# Side-chain preferences of a minibinder against a Bacillaceae gene transfer agent family protein

An arginine projects from a helix of the target, a gene transfer agent family protein from Bacillaceae, placing a positive charge beside a patch of methionine, valine and phenylalanine side chains. Variants of a 90-residue minibinder were compared at this site. All structures and binding effects were predicted from modelled interfaces, and none was measured.

Target sequence: MAKTVLIDADKARNLKFSSNQMIELEDQLGRSVMALDEGMRFADLRTMIHVGLRWEDKDLTLEQTGDIMDAVIEKHGFEELSKKVGEAVRFAFGGKAQPPSKN

Starting binder sequence: SKEKYLKKYIDQIKEIVARSIGDDKKFLREFEKFAKNAKKELKREGFSKAERQQFKYEMWLELLGFMLEGELSQEVWKEASKILKKVFKN

Modelled complex:
Amino acid sequence: MAKTVLIDADKARNLKFSSNQMIELEDQLGRSVMALDEGMRFADLRTMIHVGLRWEDKDLTLEQTGDIMDAVIEKHGFEELSKKVGEAVRFAFGGKAQPPSKN
Amino acid sequence: SKEKYLKKYIDQIKEIVARSIGDDKKFLREFEKFAKNAKKELKREGFSKAERQQFKYEMWLELLGFMLEGELSQEVWKEASKILKKVFKN
């Protein structure tokens, strides 16, 4: 069972990152996710959130994701939004059952 | 056995973050020592280069998570990421 992080936005939404989400993230970024350490832009964060929410809302657009971010930021602040994304990234690997080791 | 090493390394990163709060130079010094030791251990235990690159990826994600949670500044995260990539280059 993949772990999720609750985001109190326009409504309660669940953010998830598993291997499928990380692959999709690289596809949307057009580069390795590890390149984010060269500089993370606000658009990169929006892309991460979009990928992390689409498992629950397949029709979600990037524009709608920006509106969701605005709702969270207005209610709770940018730091809380960033914290939720970080928690979800760490849940994907750090606190869950053993990751697959094959390749 | 890969899962055992990954869990150990993630736990060690958490410990380094916790004991280095407020001291970026200490964190980076300890993280580099940790990364070098982890790479040596993985090579000694017979993990291939491809397998070691997966360990690098998993640890890099943990660092990203810490930065997004506010436990590492973006600047420290960037430096730790460079260390990790350099140590695991080969």

In the starting model, binder helix 3 spanned the target from Val33 and Met34 to Arg90 and Phe93, with helix 4 beside target Asp37. Each design was compared with the template, the best design up to that point, and its mutations were carried forward only if it became the new template.

## 1. Position 68

Mutating leucine 68 to glycine gave a far poorer predicted binder. Leu68 had rested against target Val85 and Gly86, with a backbone hydrogen bond to Ser82, whereas the variant could not be placed reliably. Glycine probably removed nonpolar packing and may also have loosened helix 3.

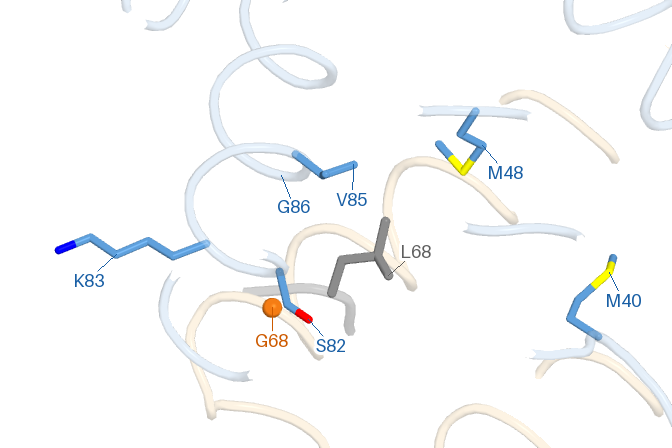
Leucine 68 (gray) to glycine (orange), with target residues including Ser82, Val85 and Gly86 in blue. Throughout, dashed lines are the polar contacts of just the one model drawn; only those that persist from model to model count as bonds in the text.

## 2. Positions 14 and 77

With lysine 14 to tyrosine and tryptophan 77 to aspartate, the modelled interaction became weaker. Tyr14 reached target Lys96, Gln98 and Pro100, but Asp77 lost the tryptophan's packing against target Leu36 and Asp37. The binder shifted, breaking its Trp60 hydrogen bond to target Asp37 and its Glu62 salt bridge to Arg90. Repulsion between the aspartates may have contributed.

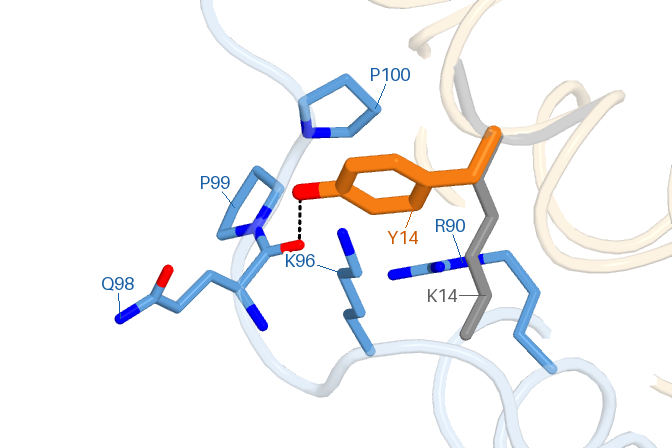
Lysine 14 to tyrosine near target Arg90, Lys96, Gln98 and Pro100, with the old binder overlaid on the new pose.

## 3. Position 61

Changing leucine 61 to valine produced a better predicted binder, which became the template. The side chain stayed against target Phe93 and exchanged Val89 for Met22. A compact hydrophobic residue may have seated helix 3 more comfortably on this nonpolar patch.

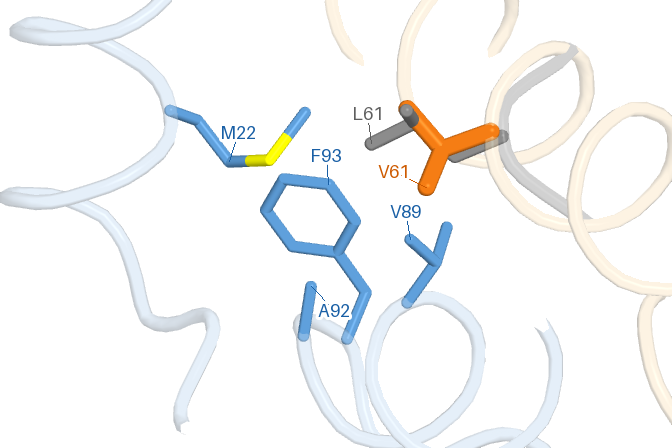
Leucine 61 to valine among target Met22, Val89, Ala92 and Phe93.

## 4. Positions 56 and 58

Lysine 56 to tyrosine, combined with glutamate 58 to alanine, made the modelled interaction much weaker. The positions still touched target Met34 and Phe93, respectively, but binder Lys85 lost its hold on Met34 and its salt bridge to Asp37. That indirect loss may have mattered, although it could not be assigned to either mutation.

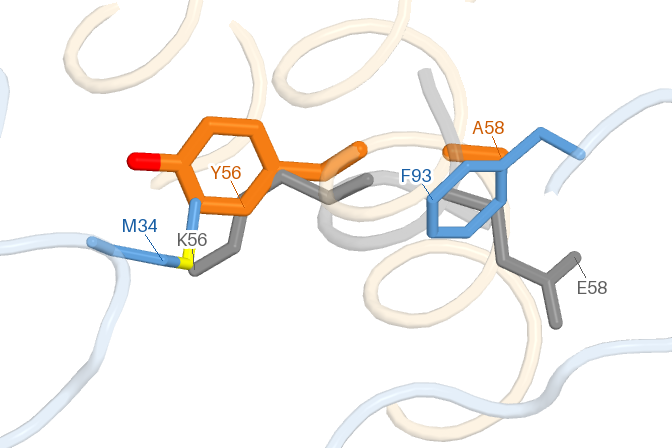
Lysine 56 to tyrosine and glutamate 58 to alanine, with target Met34 and Phe93.

## 5. Positions 61 and 69

The design carrying valine 61 to tryptophan and glutamate 69 to histidine was a far poorer predicted binder. Trp61 added contacts with target Val33 and Val89. His69 touched only target Lys83, giving up the glutamate's salt bridges to Arg90 and Lys96 and its hydrogen bond to the Glu87 backbone. Lost charge pairing, crowding by tryptophan, or both could have been responsible.

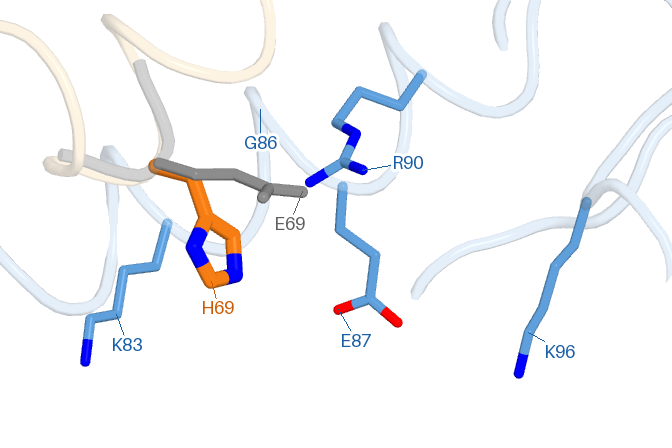
Glutamate 69 to histidine beside target Lys83, Glu87, Arg90 and Lys96.

## 6. Position 58

On its own, glutamate 58 to isoleucine weakened the modelled interaction. Both residues lay against target Phe93, so the contacts did not explain the difference. An aromatic neighbour was evidently no guarantee that a more hydrophobic side chain would help.

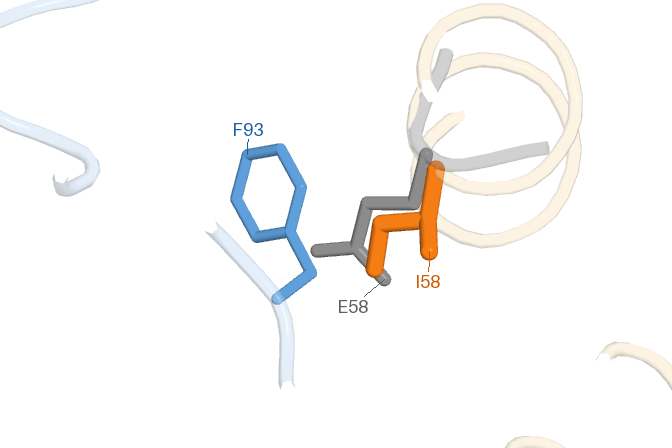
Glutamate 58 to isoleucine next to target Phe93.

## 7. Positions 14 and 60

Lysine 14 to glutamine and tryptophan 60 to phenylalanine together strengthened the modelled interaction, and both entered the template. Gln14 hydrogen-bonded to target Arg90, where lysine had presented a like charge. Phe60 stayed against target Val33, Met34 and Asp37 without the tryptophan's hydrogen bond to Asp37, which instead bonded to binder Ser81. Either relieved repulsion or the fit of the smaller ring could have explained the gain.

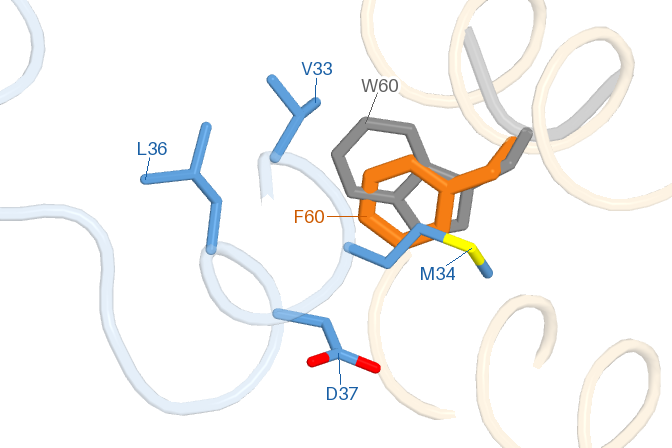
Tryptophan 60 to phenylalanine, with target Val33, Met34, Leu36 and Asp37.

## 8. Positions 56 and 68

Mutating lysine 56 to glutamate and leucine 68 to glutamate left a far poorer predicted binder. No dependable binding arrangement emerged. In the template, Lys56 had touched target Met34, while Leu68 had nestled among Met40, Val85 and Gly86. Burying a carboxylate in the leucine's place was probably costly, though Glu56 may also have contributed.

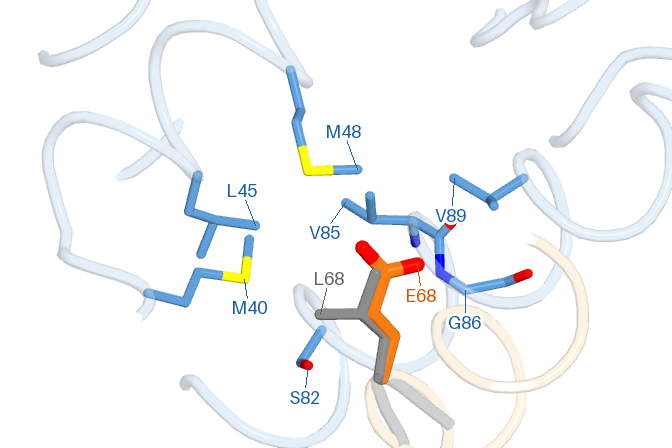
Leucine 68 to glutamate, overlaid on the earlier pose near target Met40, Met48, Val85 and Gly86.

## 9. Positions 67 and 85

After methionine 67 to leucine and lysine 85 to asparagine, the modelled interaction was much weaker. Position 67 lost only a glancing contact with target Met40. The shorter, neutral Asn85 lost the salt bridge to target Asp37 and the hydrogen bond to the Met34 backbone, and binder Ser81 no longer bonded to Asp37. Position 85 therefore seemed the likelier cause.

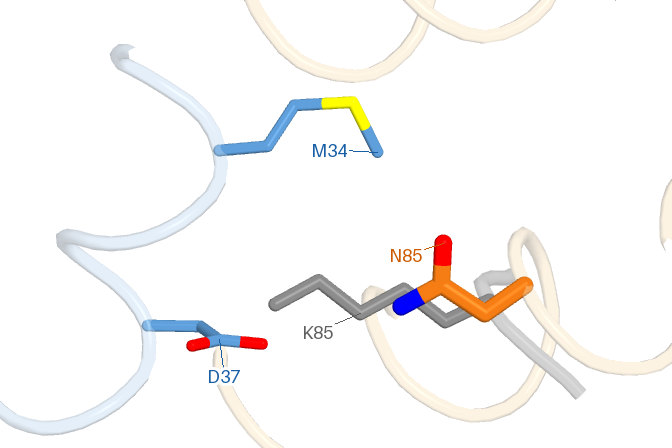
Lysine 85 to asparagine beside target Met34 and Asp37.

## 10. Positions 10 and 77

Isoleucine 10 to leucine with tryptophan 77 to leucine yielded a better predicted binder and a new template. Leu10 just grazed target Phe93, Gly94 and Gly95, while Leu77 kept contact with Asp37 but released Leu36. Binder Gln74 gained hydrogen bonds to the target backbone at Leu36 and Asp37. Removing the bulky ring may have let helix 4 settle closer, although neither mutation was tested alone.

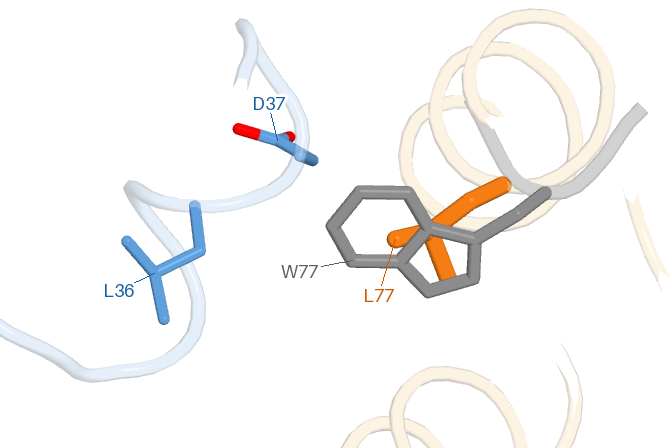
Tryptophan 77 to leucine next to target Leu36 and Asp37.

## 11. Positions 14 and 74

Glutamine 14 to glutamate and glutamine 74 to serine left predicted binding essentially unchanged. Glu14 formed a salt bridge with target Arg90 in place of a hydrogen bond, while Ser74 lost the bonds to the target backbone at Leu36, Asp37 and Met40. The effects may have cancelled, or both may have been small.

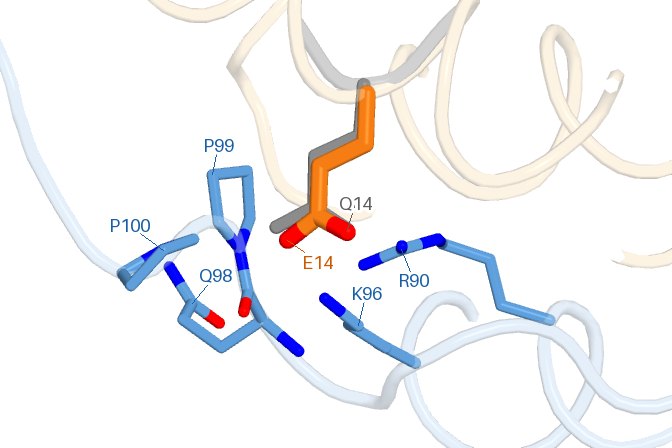
Glutamine 14 to glutamate near target Arg90, Lys96 and Pro100.

## 12. Positions 60 and 68

Pairing phenylalanine 60 to leucine with leucine 68 to serine gave a much poorer predicted binder. Its position on the target became uncertain. Phe60 had covered target Val33, Met34 and Asp37, and Leu68 had met Met40, Met48, Val85 and Gly86. A small polar serine probably suited that nonpolar pocket badly, and losing the ring may have added to the cost.

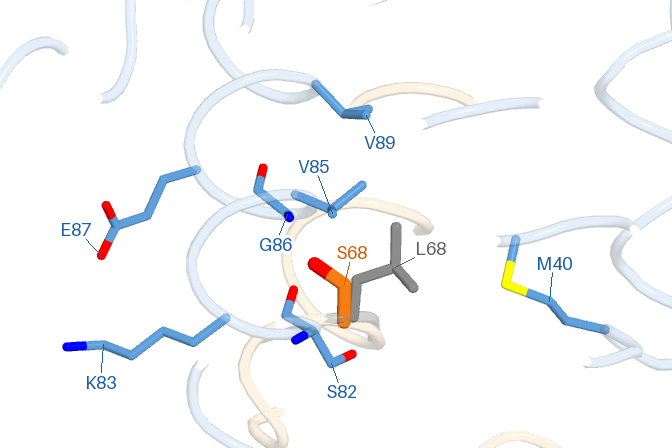
Leucine 68 to serine, superimposed on the earlier pose with target Met40, Ser82, Val85 and Gly86.

## 13. Positions 4 and 14

With lysine 4 to glutamate and glutamine 14 to alanine, the modelled interaction stayed about as strong. Position 4 made no persistent target contact in either form. Ala14 gave up the hydrogen bond to target Arg90 and the contact with Lys96, suggesting that these contributed little.

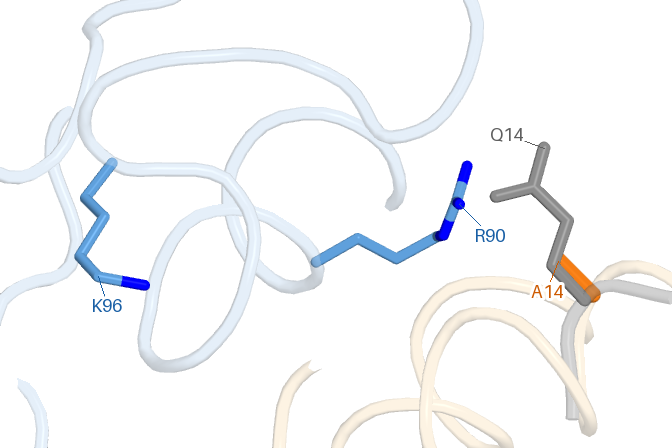
Glutamine 14 to alanine, with target Arg90 and Lys96.

## 14. Positions 14 and 56

Glutamine 14 to lysine plus lysine 56 to leucine made a comparable predicted binder. Lys14 only brushed target Arg90 and Lys96, and Leu56 preserved the contact with Met34. Tolerance of the restored lysine suggested that Phe60 had driven the gain in design 7, although Leu56 could have masked a penalty.

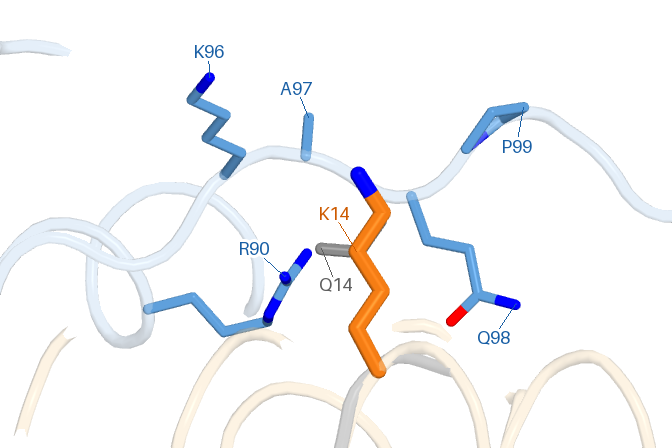
Glutamine 14 to lysine near target Arg90 and Lys96 through Pro99.

## 15. Positions 62 and 74

Glutamate 62 to lysine and glutamine 74 to methionine greatly weakened the modelled interaction. The complex could no longer be modelled with confidence. Lys62 put a positive charge where glutamate had paired with target Arg90, and the Met74 side chain could not reproduce glutamine's hydrogen bonds. Since design 11 had tolerated losing those bonds, the charge reversal was the more plausible cause.

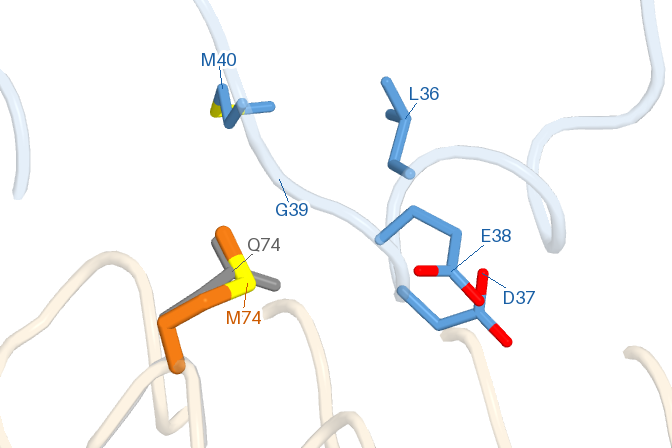
Glutamine 74 to methionine, overlaid on the earlier pose beside target Leu36 through Met40.

## 16. Positions 6 and 68

The combination of leucine 6 to phenylalanine and leucine 68 to glutamate was a far poorer predicted binder. Leu6 had touched target Phe93 and Leu68 had occupied the pocket by Met40 and Val85, but the variant had no well-defined placement. Every replacement of Leu68 had behaved this way, which implicated Glu68 and left the effect of Phe6 unknown.

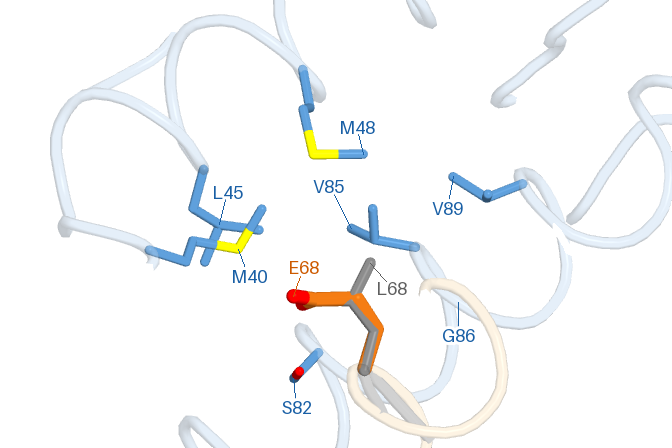
Leucine 68 to glutamate, superimposed on the earlier pose among target Met40, Leu45, Met48 and Val85.

## 17. Positions 60 and 66

Following phenylalanine 60 to serine and phenylalanine 66 to aspartate, the modelled interaction became far weaker. Ser60 merely skimmed target Val33 and Leu36. Asp66 replaced ring packing against target Arg90 with a salt bridge, while binder Gln14 lost its bond to that arginine. The new charge pairing apparently could not make up for the loss of one or both rings.

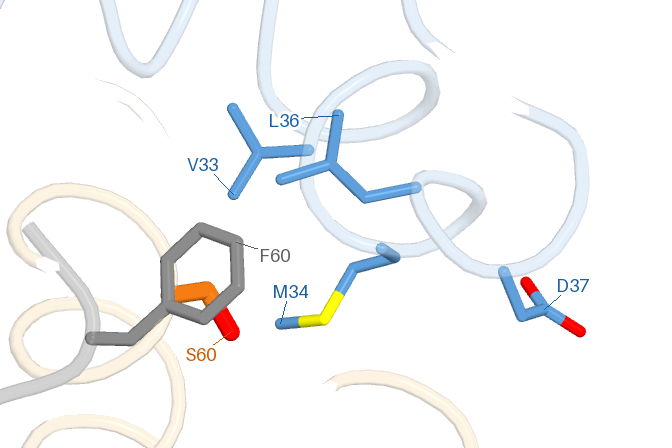
Phenylalanine 60 to serine, with target Val33, Met34, Leu36 and Asp37.

## The resulting interface

Design 10 was the best overall and a far better predicted binder than the start. It carried isoleucine 10 to leucine, lysine 14 to glutamine, tryptophan 60 to phenylalanine, leucine 61 to valine and tryptophan 77 to leucine.

Final binder sequence: SKEKYLKKYLDQIQEIVARSIGDDKKFLREFEKFAKNAKKELKREGFSKAERQQFKYEMFVELLGFMLEGELSQEVLKEASKILKKVFKN

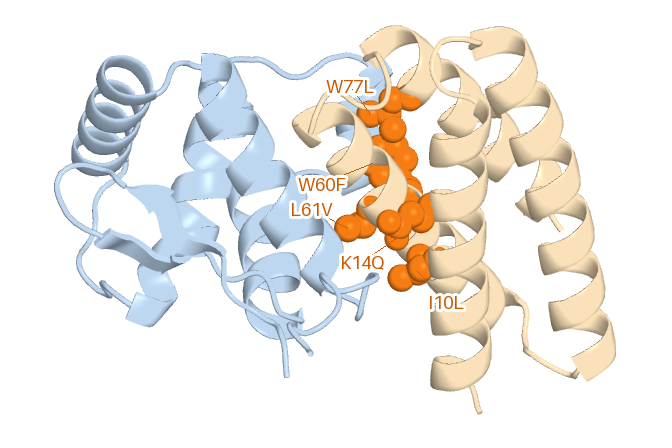
The final complex, with the target pale blue, the binder pale orange and side chains differing from the start as orange spheres.

The predictions favored a hydrophobic face on binder helix 3: leucine at 68 against target Met40, Met48 and Val85, a compact valine at 61 against Met22 and Phe93, and phenylalanine at 60 over Val33 and Met34. Around this face, the favored designs kept binder Glu62, Phe66 and Glu69 at target Arg90, and binder Lys85 and a modestly sized Leu77 at target Asp37. Only positions 58, 61 and 68 were tested singly, so the other preferences were inferred from paired mutations. Position 14 accepted varied side chains.

The predictions disfavored glycine at 68 and isoleucine in place of Glu58. With less certainty, they also argued against polar or charged residues at 68, a positive charge at 62, aspartate at 77, tryptophan at 61, removal of the salt bridges at 69 or 85, and small polar replacements for the rings at 60 and 66.